# Mutating a minibinder against an exonuclease domain-containing protein

The target is an exonuclease domain-containing protein from the Terrabacteria group.

Target sequence: MEKQTFIALDFKTANYKRTSICSVGMVKIVDNELMESFYTLVNPNDYFSQNNIRVHGIRPKDVFNAPTFDVVFPHMLDFIDGHPVVCHNAAFDMGVLHQSIKALNLKTPDITYFCSVQLARKTLQMPRYGLSHVMKFFNLDFNGHHNALADAKTCAMITYRLLRHYPSLDEVLLIYGESLQDKDY

Starting binder: MVELLRGGTAETPGLFAFRFTTPSSWDDDIAFEVVRAAALESLATGRPVDVEEVERRVAERRAQ

Modelled complex:
């Protein structure tokens, strides 16, 4: 019996640029259990906008000694371990990932991903599909955390609930899965 | 409540990966708060973090 594993991923950015990653949060779900987590701050080598600081609370002083993304990236790949990745609004997070890889002249990995917003829109009937709205639909507490790890966990919780509407993760990937290598960002 | 898989090296200060050592409730935020607190403390000090002490400190803060 094959295990079904997926990674929920969330980035925070220092400013409007998709290359300005300042934190990474991931959680690994194995057969519907939350098994592992990954968290790091990232030095974006860029300025922090007041709006972004207001949202996630990360300031320049918090990341001064943090690793840069080129250092973080191989550790992210090791954690992902070739499993599919889900993000809540994956166009944003995969755009962030792809542009950061390109800006640092790193090789684009073969990552299969899907979007929990898209999955929710195709599975549920709701007026809005933001994290807080989907959490409320499932009668789950949304604590309003805006850190990458908390948001990755919330994305995983939502995805776990949505996957119950499908025969398997493989079917979701067949229908909604996308490849980071096959997309222009 | 967590097992350290990767943490706070000189190359990646503040980068942490953990495995949950007990069945994790989806509603249990304490372990995630511990992971984040450990990462922040490691960056601030440049030193290895005592995970059990971070767990204790987080539990005390939540009780207040």
């Amino acid at each position: 019996m094959e295990k079904q594993t997926f990674i929920a991923l969330d980035f925070k950015t220092a400013n409007y640029k998709r290359t300005s990653i300042c934190s990474v949060g991931m959680v690994k779900i194995v057969d519907n259990e939350l098994m592992e987590s990954f968290y790091t701050l990232v030095n974006p080598n860029d300025y922090f906008s007041q709006n972004n600081i207001r949202v996630h609370g990360i300031r320049p002083k918090d990341v001064f000694n943090a690793p840069t993304f080129d250092v973080v990236f191989p550790h992210m790949l090791d954690f992902i371990d070739g499993h599919p990745v889900v993000c809540h609004n994956a166009a944003f997070d995969m755009g962030v990932l792809h542009q950061s890889i390109k800006a640092l002249n790193l090789k684009t990995p073969d990552i299969t991903y899907f979007c929990s917003v898209q999955l929710a829109r195709k599975t549920l009937q709701m007026p809005r599909y933001g994290l807080s709205h989907v959490m409320k639909f499932f009668n789950l507490d949304f604590n309003g955390h805006h850190n990458a790890l908390a948001d990755a966990k919330t994305c995983a919780m939502i995805t776990y609930r949505l996957l119950r509407h499908y025969p398997s993760l493989d079917e979701v990937l067949l229908i909604y899965g996308e490849s980071l290598q096959d997309k222009d960002y | 409540m967590v097992e350290l898989l990767r943490g706070g090296t000189a190359e990646t200060p503040g980068l942490f990966a953990f495995r949950f050592t007990t069945p994790s409730s989806w509603d249990d935020d304490i372990a995630f708060e511990v992971v984040r607190a450990a990462a922040l403390e490691s960056l601030a000090t440049g030193r290895p973090v005592d995970v059990e002490e971070v767990e204790r400190r987080v539990a005390e803060r939540r009780a207040q």

All structures and changes in binding described here are computed, not measured.

## 1. R19I and A39M

With R19I and A39M, predicted binding comes out weaker than for the starting binder, which remains the current lead. Isoleucine cannot keep binder Arg19's salt bridge to target Glu36, and methionine may crowd target Tyr39. The complex cannot be modelled reliably, so both explanations are inferences.

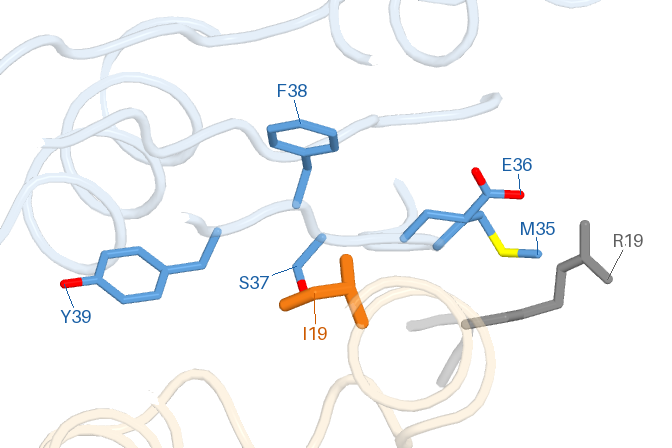
R19I overlaid on the earlier pose near target Glu36, with the old side chain gray, the new one orange and target residues blue. Dashes in these pictures mark polar contacts in a single prediction; the text follows the consensus of the predictions, so the two can differ.

## 2. F16K and F20W

Should F16K and F20W be made, target recognition is predicted to deteriorate sharply. Both phenylalanines belong to the binder's second strand, making backbone hydrogen bonds to target Tyr39 and Met35, respectively. Added charge or bulk may disturb this pairing, though no dependable pose emerges.

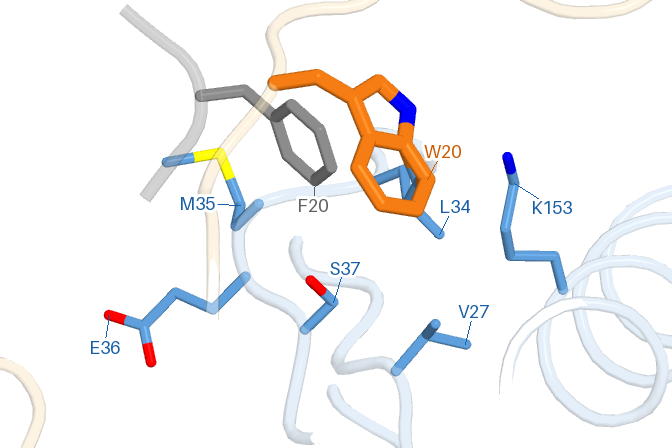
F20W beside target Leu34, Met35, Glu36 and Ser37.

## 3. W26Q and D28T

Given W26Q and D28T, the design is expected to roughly equal the current lead in binding, and is set aside. Glutamine loses binder Trp26's packing against target Ile29, Ala156, Met157 and Tyr160. Binder Thr28 rests against target Lys153 while Ser25 takes over Asp28's hydrogen bond to it, and new contacts from the binder's second helix may offset the loss.

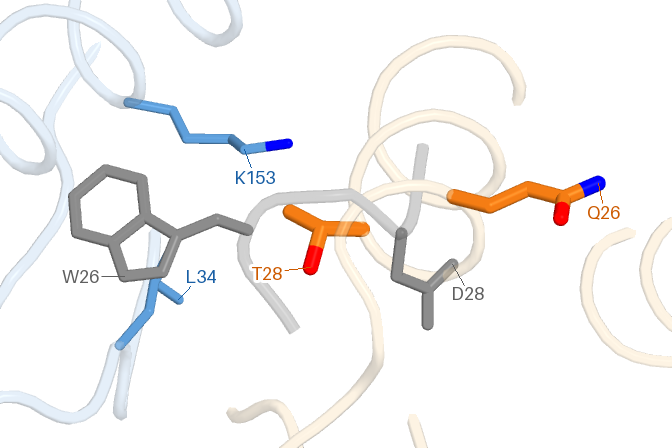
W26Q and D28T near target Leu34 and Lys153, with the old binder overlaid on the new pose.

## 4. F32D and L43F

With F32D and L43F, modelled binding is weaker than for the current lead. Binder Phe32 lies against target Val27, Leu34, Leu149 and Lys153, a largely hydrophobic patch where burying aspartate should be costly. Phenylalanine might also overfill binder Leu43's place beside target Leu41. No trustworthy structure is available to check either idea.

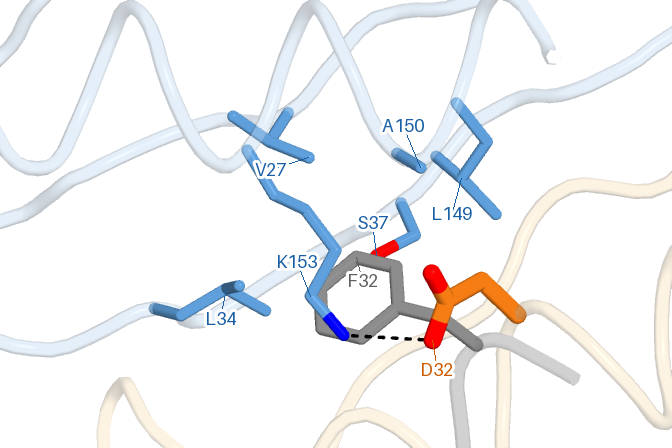
F32D among target Val27, Leu34, Leu149 and Lys153.

## 5. P13H and F16M

Should P13H and F16M be made, predicted recognition worsens. Binder Pro13 touches target Pro67 and probably stiffens the loop before the second strand. Methionine could in principle keep binder Phe16's backbone bond to target Tyr39, but the pose is uncertain and the cause unresolved.

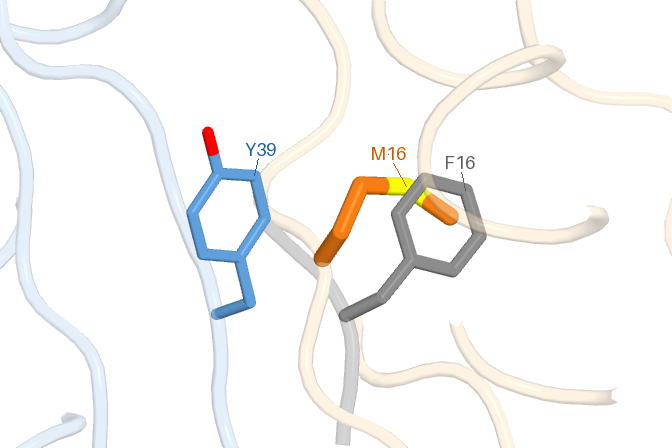
F16M beside target Tyr39.

## 6. R6L and L43A

Given R6L and L43A, expected binding is about level with the current lead, which stays. Binder Leu6 keeps contact with target His75 but loses arginine's hydrogen bond. Binder Ala43 packs less widely than leucine, yet it and Ala44 gain backbone hydrogen bonds to target Asn65, perhaps an even trade.

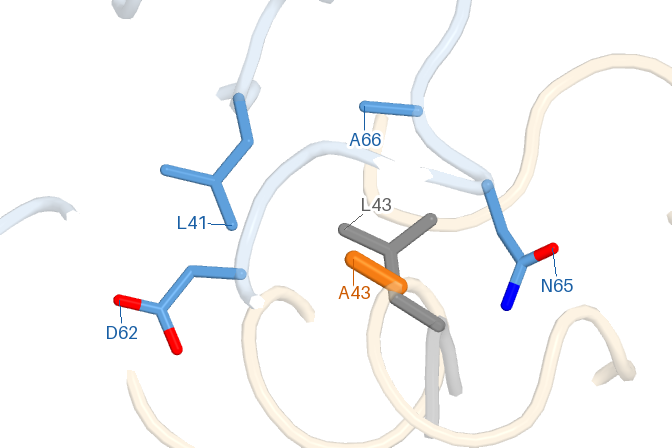
L43A near target Leu41, Asn65 and Ala66.

## 7. S24L and D29T

With S24L and D29T, computed binding comes out about equal, and neither mutation is kept. Binder Leu24 forms a backbone hydrogen bond with target Leu34, and binder Pro23 meets target Glu33 and Met35. These gains may balance losing binder Asp29's salt bridge to target Lys153.

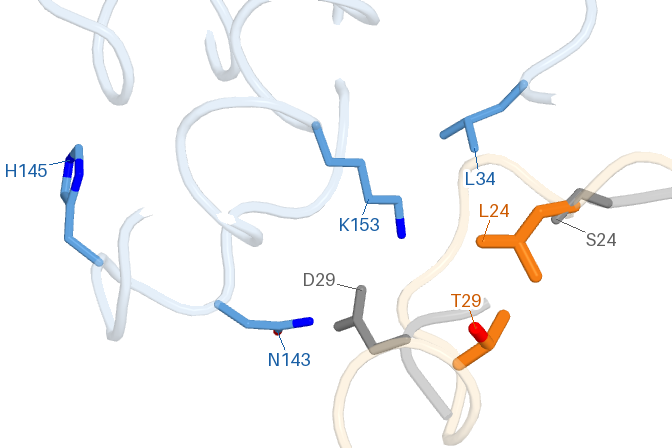
D29T and S24L with target Leu34 and Lys153.

## 8. P13V and F32D

Should P13V and F32D be made, recognition is expected to decline. Valine replaces the binder proline beside target Pro67, and the binder cannot be placed with confidence. Both designs carrying F32D lose ground, suggesting that its hydrophobic patch disfavors charge, although neither tests it alone.

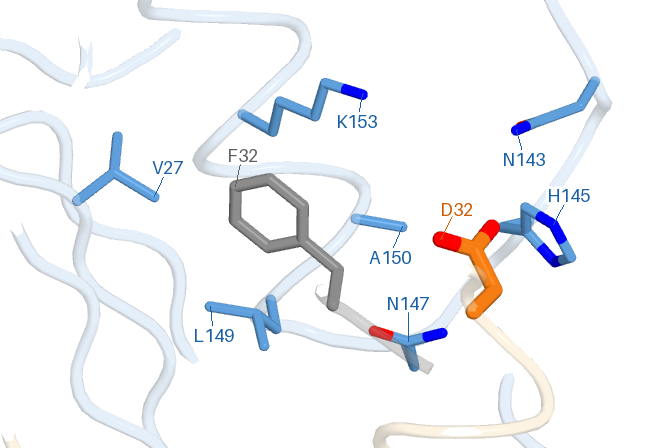
F32D overlaid on the earlier pose near target Val27, Leu149 and Lys153.

## 9. E3R and S24D

Given E3R and S24D, the design is expected to surpass the current lead in binding, and replaces it. Binder position 3 has no stable target contact before or after. Where binder Ser24 simply rests against target Leu34, Asp24 forms a backbone hydrogen bond. Binder Arg36 also gains a hydrogen bond to target Tyr39, while Phe20 loses packing. Leu24 makes the same backbone bond in design 7, so that bond is not specific to aspartate.

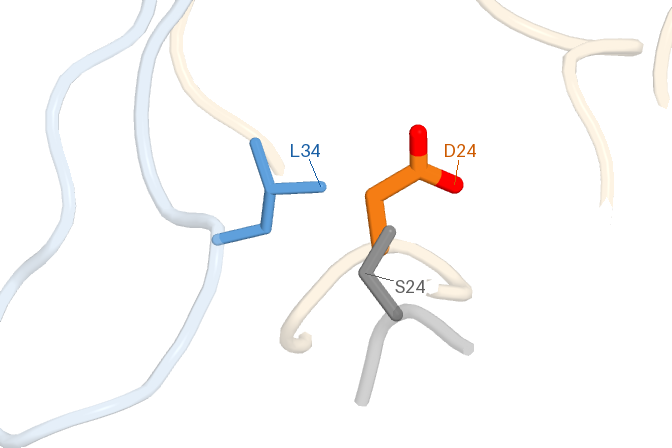
S24D beside target Leu34.

## 10. A10E and L43A

With A10E and L43A, predicted binding is weaker than for the new lead. Binder position 10 makes no lasting contact either way. Binder Ala43 gains a backbone bond to target Asn65 but leaves target Leu41, and binder Leu15 loses target Val72. Reduced hydrophobic packing may be responsible.

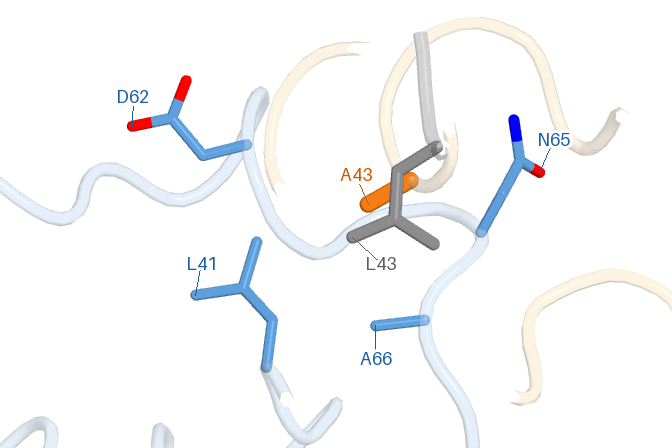
L43A with target Leu41, Asp62, Asn65 and Ala66.

## 11. D24S and L43A

Should D24S and L43A be made, modelled recognition deteriorates. Restoring binder Ser24 removes the backbone bond to target Leu34, while Ala43 bonds to target Asn65 but gives up packing on Leu41 and Ala66. Alanine still reaches Leu41 in design 6, which may be why it is tolerated there.

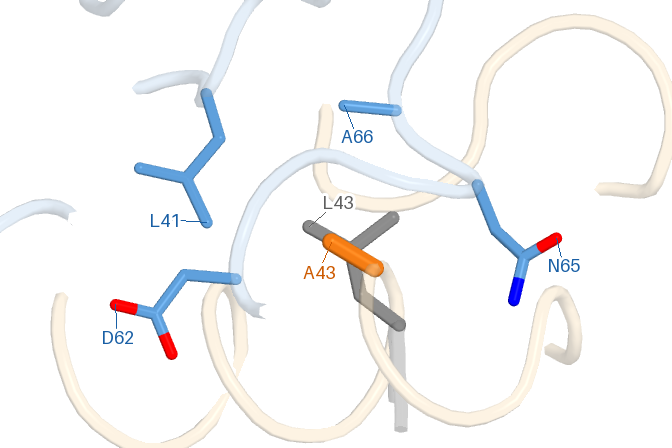
L43A beside target Leu41, Asn65 and Ala66.

## 12. T22D and A63R

Given T22D and A63R, the design is expected to far surpass the current lead in binding, and takes its place. Neither binder position, one in a loop and one in the third helix, contacts the target steadily before or after. Nearby, binder Arg19 gains packing on target Leu34, and Phe20 on target Glu36 and Ser37. The strand may sit better, but the contacts do not explain so large a gain.

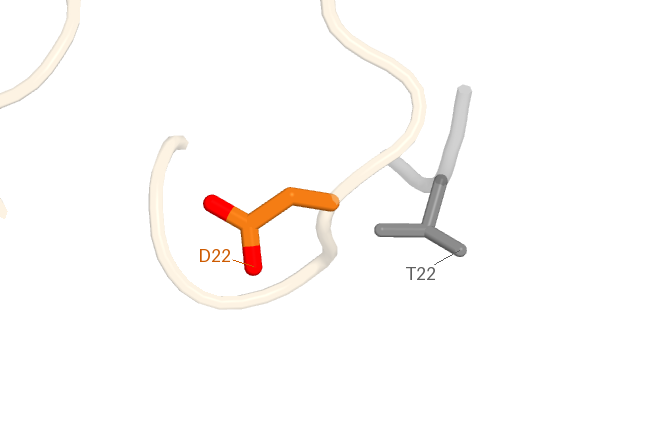
T22D, with the old binder overlaid on the new pose and no target residue close enough to draw.

## 13. R19A and E33K

With R19A and E33K, computed binding comes out far weaker than for the current lead. Alanine removes binder Arg19's salt bridge to target Glu36 and its packing on Leu34. Binder Glu33 only grazes target Asn143, and lysine holds no contact, so losing arginine seems the likelier cause, though the charge reversal could contribute.

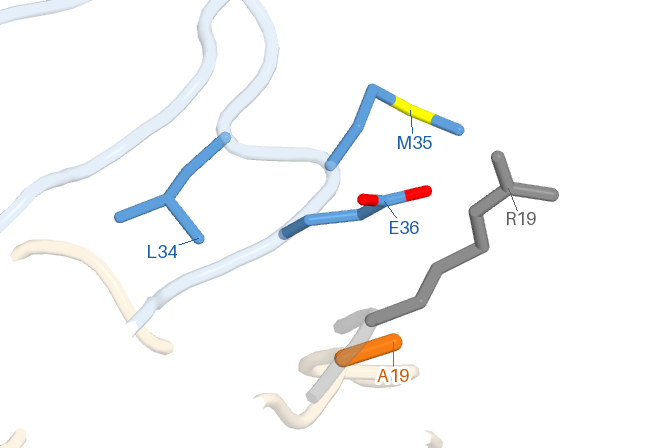
R19A near target Leu34, Met35 and Glu36.

## 14. R6F and F20Y

Should R6F and F20Y be made, recognition is predicted to continue essentially unaltered, so the current lead stands. Binder Phe6 settles against target Phe38 and Phe79, whereas arginine only brushes His75 and Asp78. Binder Tyr20 keeps the backbone pairing with target Met35 and adds a hydrogen bond to Ser37. Extra contacts need not improve the prediction.

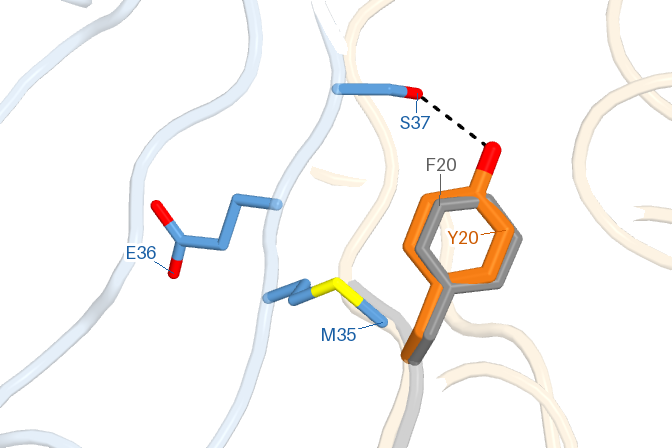
F20Y beside target Met35, Glu36 and Ser37.

## 15. F20Y and W26I

Given F20Y and W26I, the design is expected to fall far short of the current lead in binding. Binder Tyr20 behaves as in design 14, which casts suspicion on Ile26: it keeps target Met157 and Tyr160 but loses Ile29, Leu34 and Met35. Yet glutamine is tolerated here in design 3, so any need for tryptophan appears to depend on the surrounding sequence.

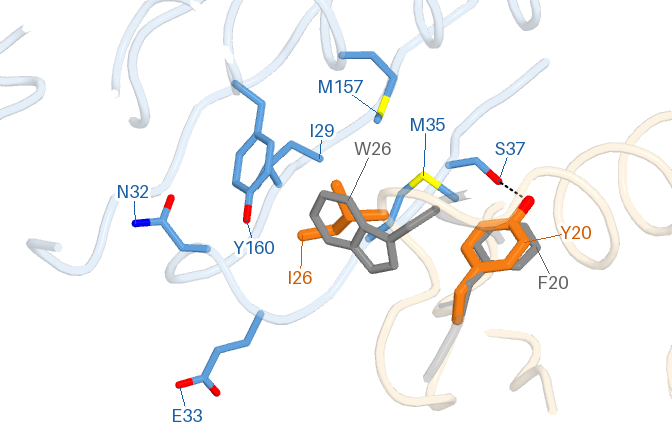
W26I and F20Y with target Ile29, Met35, Ser37, Met157 and Tyr160.

## 16. F18E and F20L

With F18E and F20L, predicted binding is far weaker than for the current lead. Binder Phe18 and Phe20 pair through their backbones with target Ser37 and Met35. Glutamate favors strands less than phenylalanine does and may unsettle this pairing, but no reliable pose confirms it.

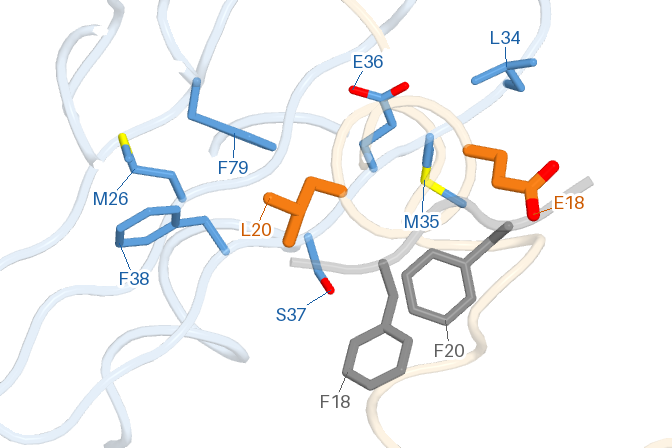
F20L and F18E overlaid on the earlier pose near target Met35, Glu36, Ser37 and Phe38.

## What the target wants from a binder

The best overall is design 12, which carries E3R, T22D, S24D and A63R and is predicted to bind far better than the starting binder.

Final sequence: MVRLLRGGTAETPGLFAFRFTDPDSWDDDIAFEVVRAAALESLATGRPVDVEEVERRVAERRRQ

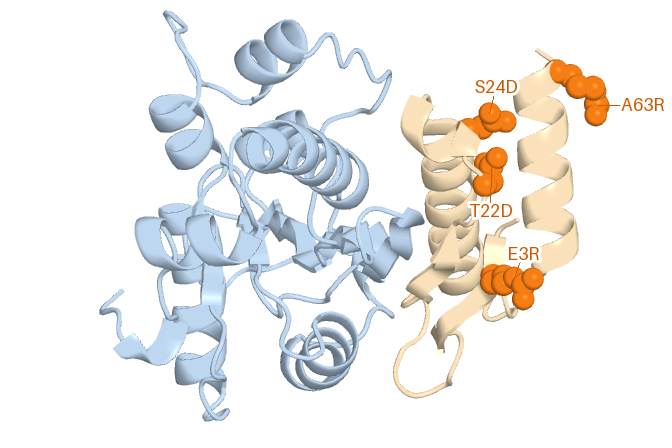
The final complex, with the target pale blue, the binder pale orange and side chains that differ from the start as orange spheres.

The predictions favor a binder strand whose positions 16, 18 and 20 pair with target Tyr39, Ser37 and Met35. Phenylalanine suits all three, tyrosine appears acceptable at 20, and Arg19 supplies the positive charge opposite target Glu36.

Around this strand, they favor hydrophobic cover: binder Leu15 on target Phe38 and Val72, Trp26 on target Ile29, Met157 and Tyr160, Phe32 on target Val27 and Leu149, and Leu43 on target Leu41. Aspartates at binder positions 22 and 24 accompany the gains, though each arrives with an arginine whose contribution cannot be separated.

The predictions argue against charge at binder positions 16, 18 or 32, against removing Arg19, and, in the improved binders, against shrinking Trp26 or Leu43. Because every mutation is tested in a pair, each of these preferences remains an inference.